# Reshaping a nanobody against a Weissella metallo-endopeptidase

A tryptophan on a loop is the landmark of this site, which lies on an ImmA/IrrE family metallo-endopeptidase from Weissella. All structures and outcomes here are computed, so no statement about binding rests on experiment.

Target sequence: MNETLIVGGTPYEVIEVEVIDNDPMIWGQTVYEKHQLLIKQGLDDVRKRQTIIHELLHAIFFESGYAEHEEEMVNRLGITLSAIKLVKENDTPETGMSDSELISFGF

Starting nanobody: QVQLQESGGGTVQPGGSLKLSCSAAPERTEGIIFMGWFRQAPGQEREFVAGIETSDGITYYADSVKGRFTISRDNAMNAVYLQMNSVKAEDTAVYYCAAMLGGWRLSSVASYDYWGQGTQVTVSS

This is the structural model for those sequences.
Amino acid sequence: MNETLIVGGTPYEVIEVEVIDNDPMIWGQTVYEKHQLLIKQGLDDVRKRQTIIHELLHAIFFESGYAEHEEEMVNRLGITLSAIKLVKENDTPETGMSDSELISFGF
Amino acid sequence: QVQLQESGGGTVQPGGSLKLSCSAAPERTEGIIFMGWFRQAPGQEREFVAGIETSDGITYYADSVKGRFTISRDNAMNAVYLQMNSVKAEDTAVYYCAAMLGGWRLSSVASYDYWGQGTQVTVSS
Repeated sequence: MNETLIVGGTPYEVIEVEVIDNDPMIWGQTVYEKHQLLIKQGLDDVRKRQTIIHELLHAIFFESGYAEHEEEMVNRLGITLSAIKLVKENDTPETGMSDSELISFGF
Repeated sequence: QVQLQESGGGTVQPGGSLKLSCSAAPERTEGIIFMGWFRQAPGQEREFVAGIETSDGITYYADSVKGRFTISRDNAMNAVYLQMNSVKAEDTAVYYCAAMLGGWRLSSVASYDYWGQGTQVTVSS
């Protein structure tokens, strides 16, 4: 069963495949015309999450009207986005330690 | 700033062997998921040669070097090695070590966040 991400109102299907373009060195690919994010099977959870975020960023740029965008920028933004942590300020020193948590994107 | 240091380059005869090494400062290896070698001949773009996943050691090779080159890793030394056997004239290039924090395509230079300064390999008779 494939998962779906709604990107600016457009449904994108996240599809795990054994190989992308017959090249095992490709871990992810965005197919804009089919609204698909292809992800290589066999990636561990950390790599899979990073790869999905990378391909999702392509879809986000495209659906926001930036059909042309640089891969290096997408890579750097994806690394940063993957490491975003929520720090709750209501957990102040007088009640204990602050909570921090890696934000999950549900995939 | 992660610094990668290559060593082992030099001149070798066709059919010969050479071993390249790449090391990273120990305090700077956090988050690296993949390390690899690229090469660049004069007037060409950098091309992927070989790489290794840092967690489970899965290796990848460009078709042009399969069966001739072997990549390996020493986790204790934060080092990767490229054993080059049966070298050919077309292997002449500057070889770069590279490391990836996150990426989507192993053969793309844009997937790699840290680079060494390069070491020259020359194959000549």

Numbering runs sequentially along each chain, without an antibody scheme. Mutations are always in the binder, and each round builds on the baseline, the best design so far.

## Round 1

Problem: In CDR3, Arg105 packs against target Ile26 and Ser111 grazes target Asn75. What does p.Arg105Leu/p.Ser111Phe do?

Solution: The pair is predicted to be severely damaging. No reliable pose emerges, so contacts cannot show which mutation is responsible.

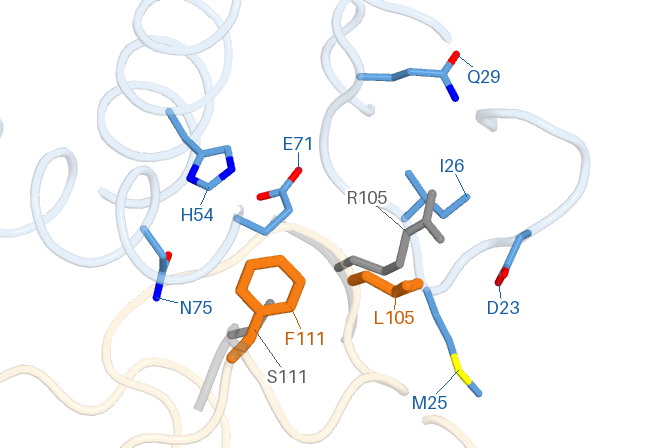
p.Arg105Leu/p.Ser111Phe near target Ile26 and Asn75, with old side chains gray, new ones orange and target residues blue. Only one of the repeated predictions is pictured each time, with dashes for its possible hydrogen bonds; the text counts only contacts that most of the models share.

## Round 2

Problem: CDR3's Met100 and Ser107 brush target Trp27 and Met25, respectively. How does p.Met100Glu/p.Ser107Gly fare?

Solution: The modelled interface deteriorates. Glu100 finds no steady partner, and binder Ala110 loses its backbone hydrogen bond to target Asn75, outweighing, it seems, gains elsewhere. A carboxylate may suit the tryptophan's ring poorly, or glycine may loosen the loop.

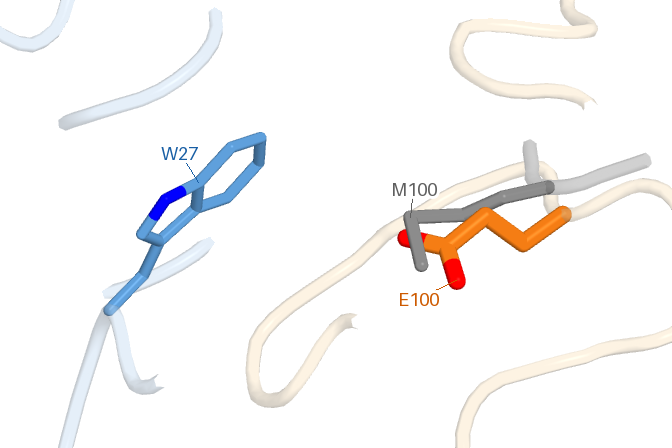
p.Met100Glu beside target Trp27.

## Round 3

Problem: What happens when p.Arg105Leu alone replaces the arginine lying against target Ile26?

Solution: It is predicted to be tolerated, without displacing the baseline. Leucine packs on target Met25 and Ile26, so a hydrocarbon side chain apparently suffices. This implicates Phe111, alone or in combination, in round 1.

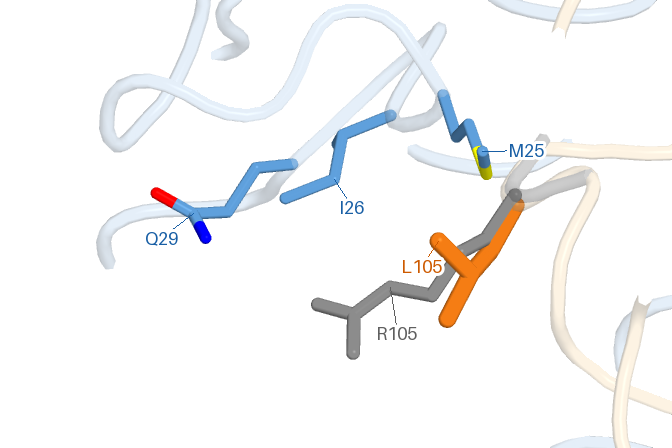
p.Arg105Leu with target Met25, Ile26 and Gln29.

## Round 4

Problem: CDR1's Ile33 rests on target Trp27. CDR3's Trp104 makes backbone hydrogen bonds with target Trp27 and Gly28 and packs against His54, Glu71 and Asn75. What follows from p.Ile33Trp/p.Trp104Tyr?

Solution: The combination is predicted to be damaging. Its pose is too uncertain to reveal a cause.

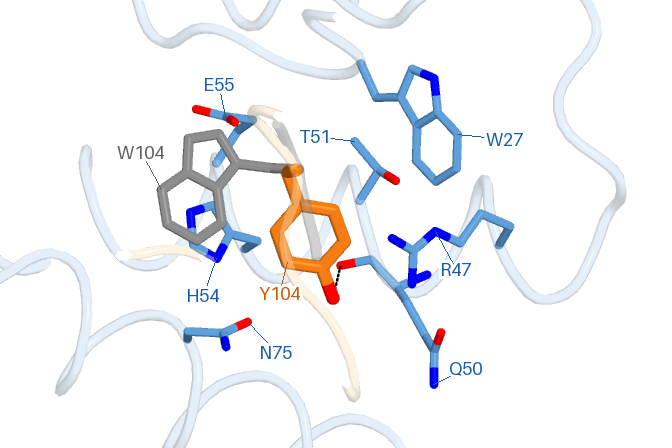
p.Trp104Tyr among target Trp27, His54 and Asn75.

## Round 5

Problem: CDR2's Ser55 hydrogen-bonds to target Arg47. CDR3's Leu106 pairs backbones with target Met25 and packs on Met25 and Trp27. What is the effect of p.Ser55Gly/p.Leu106Met?

Solution: The modelled interface deteriorates, and no dependable pose is found. Both replacements add flexibility, which might contribute.

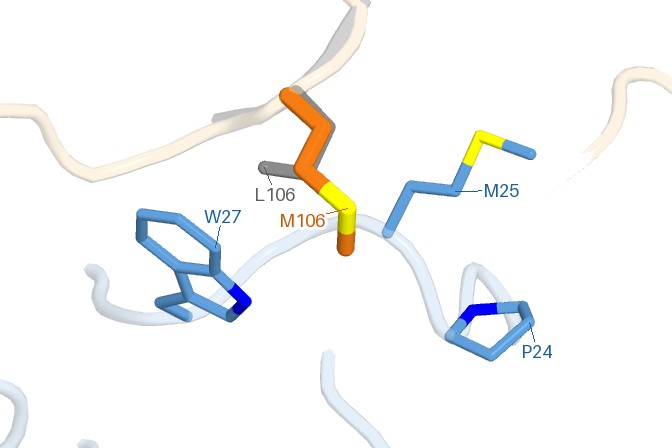
p.Leu106Met near target Pro24, Met25 and Trp27.

## Round 6

Problem: How does p.Leu106Val affect the same contact with target Met25 and Trp27?

Solution: The modelled interface improves, and Val106 enters the baseline. It keeps leucine's contacts, and its compact, beta-branched shape may favor the extended backbone that pairs with Met25. Binder Phe34 takes over from Ile33 on target Trp27. The gain comes despite losing Ser55's hydrogen bond and bringing binder Glu53 and Asp56 near the like charge of target Asp44.

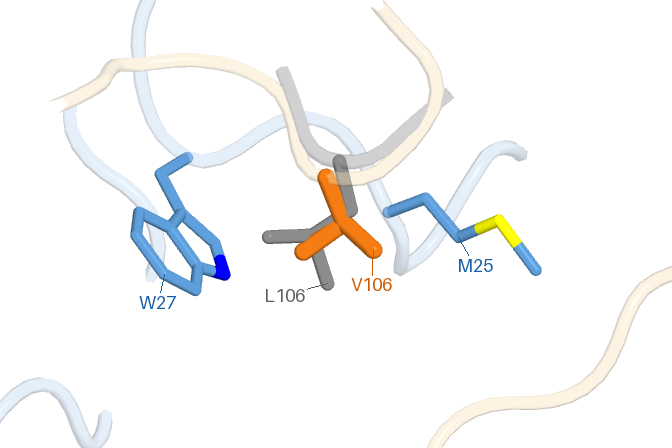
p.Leu106Val against target Met25 and Trp27.

## Round 7

Problem: CDR1's Phe34 now packs on target Trp27, while Ser55 skims target Asp44 and Arg47. What comes of p.Phe34Leu/p.Ser55Lys?

Solution: The pair is predicted to be advantageous, and both are carried forward. Leu34 still packs on Trp27. Lys55 only grazes Asp44, but may ease the clustering of negative charge there. Neither can be credited alone.

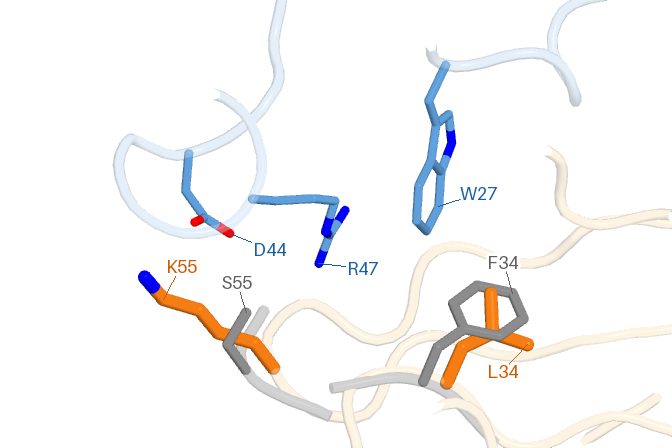
p.Phe34Leu/p.Ser55Lys with target Trp27, Asp44 and Arg47.

## Round 8

Problem: With Lys55 near target Asp44 and Val106 on target Met25 and Trp27, what does the reversion p.Lys55Ser/p.Val106Leu do?

Solution: The modelled interface deteriorates sharply. Local contacts change little, but two that the baseline has acquired disappear: binder Tyr60's hydrogen bond to target Trp27 and binder Arg105's salt bridge with target Asp23. The binder may sit differently against this loop.

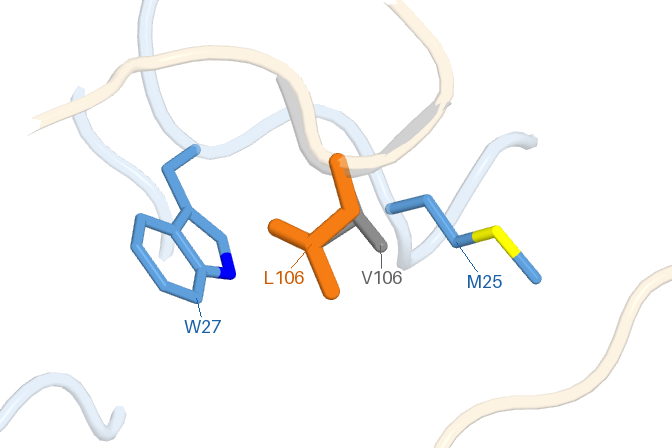
p.Val106Leu beside target Met25 and Trp27.

## Round 9

Problem: Arg105 engages target Asp23 and Ile26. CDR3's Ala110 packs on target Glu71 and Glu72, its backbone bonding to Asn75. How does p.Arg105Lys/p.Ala110Glu compare?

Solution: It is predicted to be tolerated, and the baseline stays. Lys105 keeps the packing without the salt bridge, Glu110 keeps alanine's contacts, and binder Leu101 gains target Ile79. The bridge therefore looks dispensable.

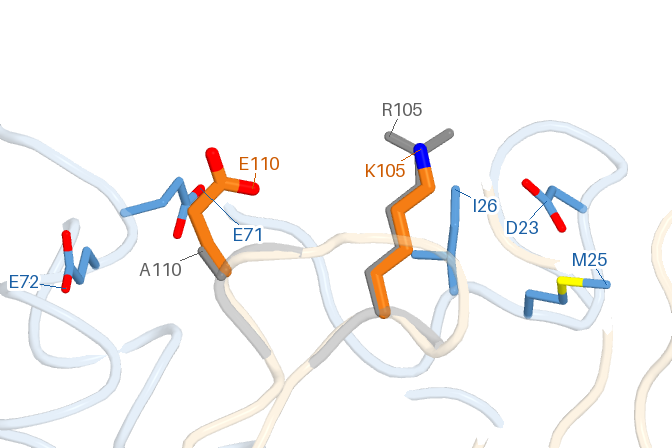
p.Arg105Lys/p.Ala110Glu near target Asp23, Ile26, Glu71 and Glu72.

## Round 10

Problem: Leu34 covers target Trp27, and Arg105 spans target Asp23 and Ile26. What results from p.Leu34Ala/p.Arg105Ser?

Solution: Heavy damage is predicted. Ala34 has no steady contact, Ser105 trades its predecessor's contacts for a hydrogen bond to target Met25's backbone, and binder Trp104 stops packing on target Asn75. New packing elsewhere apparently cannot compensate for shortening both side chains.

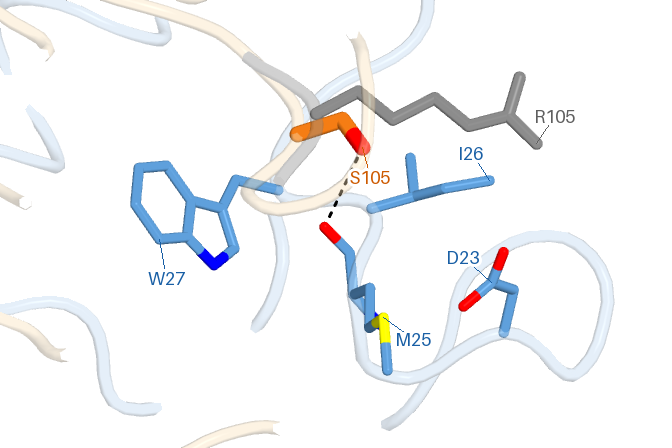
p.Arg105Ser with target Asp23, Met25 and Ile26.

## Round 11

Problem: CDR2's Glu53 forms a salt bridge with target Arg47, and Trp104 lies against target His54, Glu71 and Asn75. Where does p.Glu53Tyr/p.Trp104Phe lead?

Solution: The modelled interface deteriorates greatly. Tyr53 swaps the bridge for a hydrogen bond to target Asp44. Phe104 keeps its backbone bonds but no longer packs on Asn75, and binder Tyr60 loses its hydrogen bond. The missing charge or the smaller ring could be responsible.

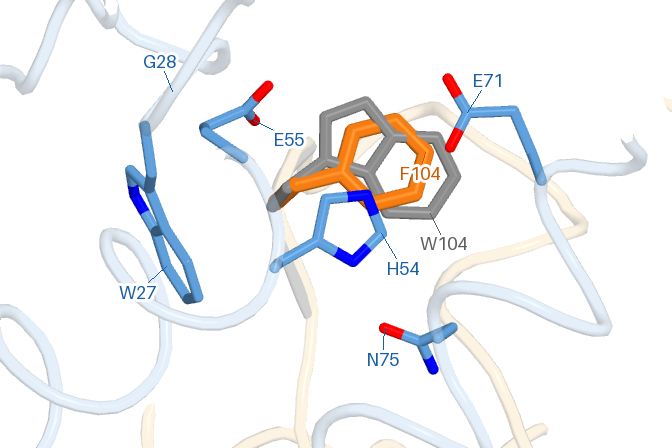
p.Trp104Phe among target Gly28, His54, Glu71 and Asn75.

## Round 12

Problem: In CDR3, Gly103 lightly contacts target Trp27, Thr51 and Asn75, and Asp113 brushes target Asn75 and Ile79. What about p.Gly103His/p.Asp113Glu?

Solution: This is predicted to be strongly damaging, with no trustworthy pose. There may be no room for a side chain at 103, though the mutations cannot be separated.

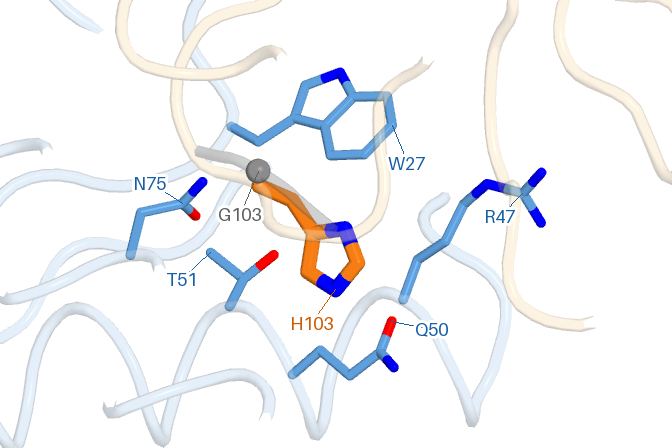
p.Gly103His near target Trp27, Thr51 and Asn75.

## Round 13

Problem: CDR2's Tyr60 packs on target Met25 and hydrogen-bonds to Trp27, while Ser107 grazes Met25. What does p.Tyr60Phe/p.Ser107Arg change?

Solution: A large deterioration appears in the modelled interface. Phe60 lacks the bonding hydroxyl. Arg107 packs on Met25 and bridges to target Asp23, but binder Arg105 loses its own bridge and Gly102 its backbone bond to target Asn75. The arginines may compete, unsettling CDR3.

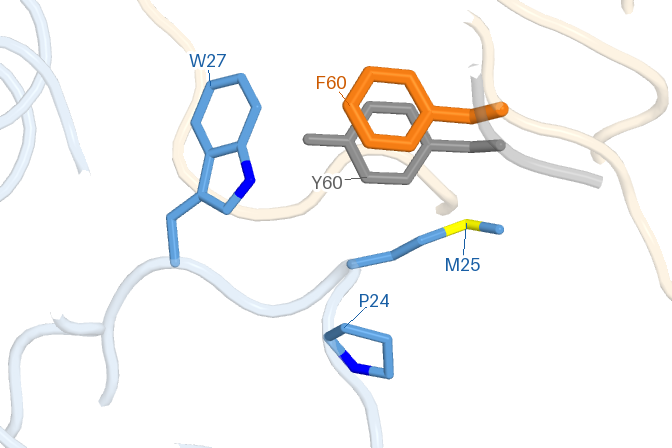
p.Tyr60Phe with target Pro24, Met25 and Trp27.

## Round 14

Problem: Lys55 borders target Asp44, and Val106 nestles against target Met25 and Trp27. How does p.Lys55His/p.Val106Asn perform?

Solution: It is predicted to be highly damaging and yields no convincing pose. A polar amide plausibly suits that hydrophobic patch poorly, and histidine also gives up a dependable positive charge.

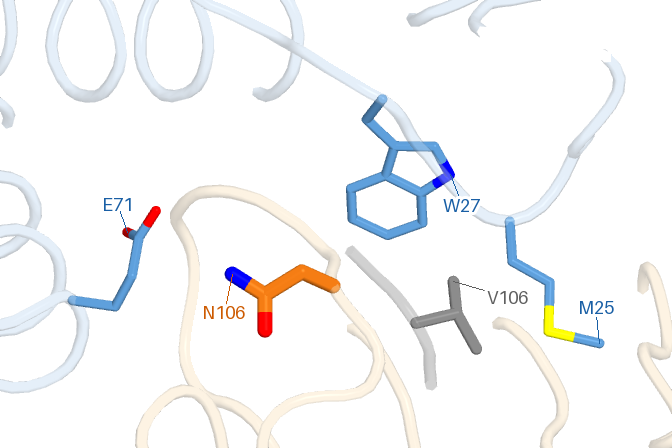
p.Val106Asn laid onto the baseline's pose, near target Met25 and Trp27.

## Round 15

Problem: Ile33 is again on target Trp27, and Asp113 just reaches target Asn75 and Ile79. What does p.Ile33Trp/p.Asp113Gln bring?

Solution: The modelled interface improves, and both mutations join the baseline. Trp33 spreads over target Trp27, Arg47 and Gln50, while neutral Gln113 packs on Ile79. The broader packing probably outweighs the loss of binder Tyr60's hydrogen bond, though each mutation's share is unknown.

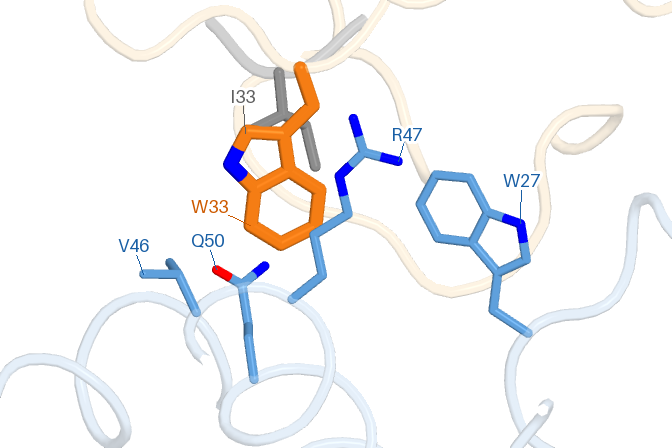
p.Ile33Trp with target Trp27, Arg47 and Gln50.

## Round 16

Problem: Trp33 covers target Trp27, Arg47 and Gln50, and Trp104 covers target His54, Glu71 and Asn75. What is the result of p.Trp33Val/p.Trp104Tyr?

Solution: The pair is predicted to be very damaging. Val33 retains only Arg47, and Tyr104 loses Asn75, as phenylalanine did. Smaller side chains seem to leave both surfaces underfilled.

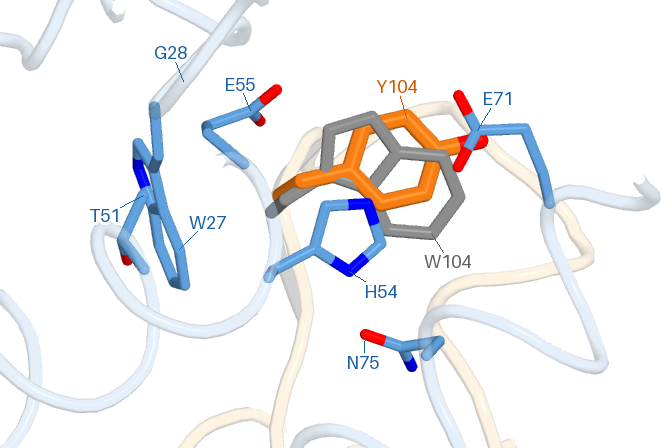
p.Trp104Tyr beside target His54, Glu71 and Asn75.

## Round 17

Problem: Gly103 skirts target Trp27, Gln50, Thr51 and Asn75, next to Trp104's backbone bonds with target Trp27 and Gly28. How does p.Gly103His/p.Trp104Met fare?

Solution: The modelled interface deteriorates steeply, leaving no reliable pose. Crowding at 103, loss of the broad ring at 104, or both may explain it.

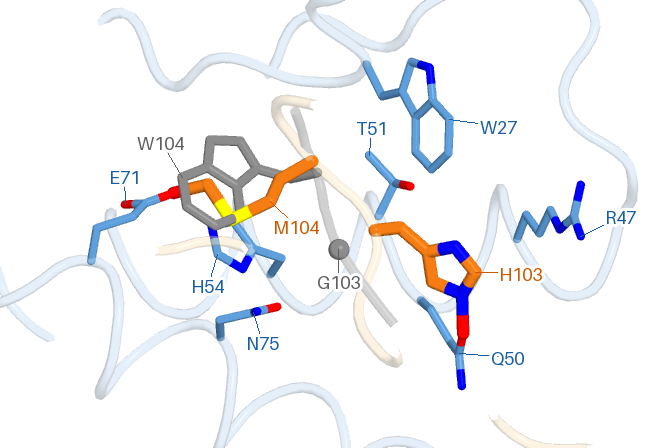
p.Gly103His/p.Trp104Met among target Trp27, Thr51, His54 and Asn75.

## The best design and what the target wants

The best design comes from round 15 and carries p.Ile33Trp/p.Phe34Leu/p.Ser55Lys/p.Leu106Val/p.Asp113Gln. Its interface is modelled with confidence and predicted to be far better than the starting one.

Final nanobody: QVQLQESGGGTVQPGGSLKLSCSAAPERTEGIWLMGWFRQAPGQEREFVAGIETKDGITYYADSVKGRFTISRDNAMNAVYLQMNSVKAEDTAVYYCAAMLGGWRVSSVASYQYWGQGTQVTVSS

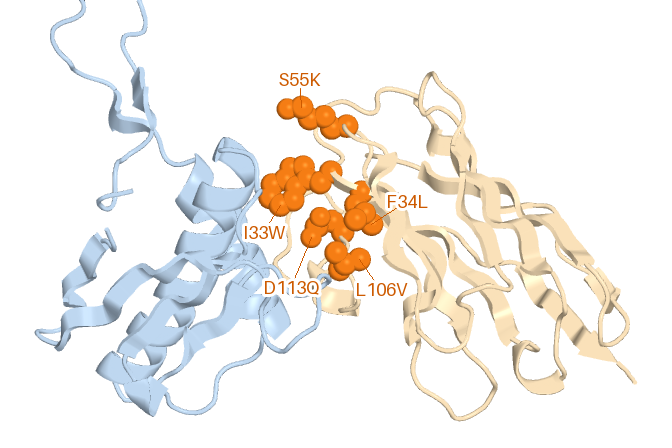
The final complex, with the target pale blue, the binder pale orange and side chains that differ from the start as orange spheres.

The predictions favor hydrophobic cover for the target's Met25–Trp27 loop. Binder Trp33, Leu34, Met100 and Val106 surround Trp27, while Tyr60 and framework Phe48 join Val106 on Met25. CDR3 adds backbone pairing through Val106 and Trp104, whose large ring reaches the target's helices.

Around this core, the favored binder places Glu53 opposite target Arg47, Lys55 near Asp44 and Gln113 on Ile79, with backbone bonds from Gly102 and Ala110 to Asn75. Position 105 accepts arginine, lysine or leucine, all able to pack on target Ile26.

The predictions disfavor replacing Trp104, adding bulk at 103 or 111, shortening 34 and 105 together, and making 106 polar. These warnings come from paired mutations, so each is an inference about where the cost lies.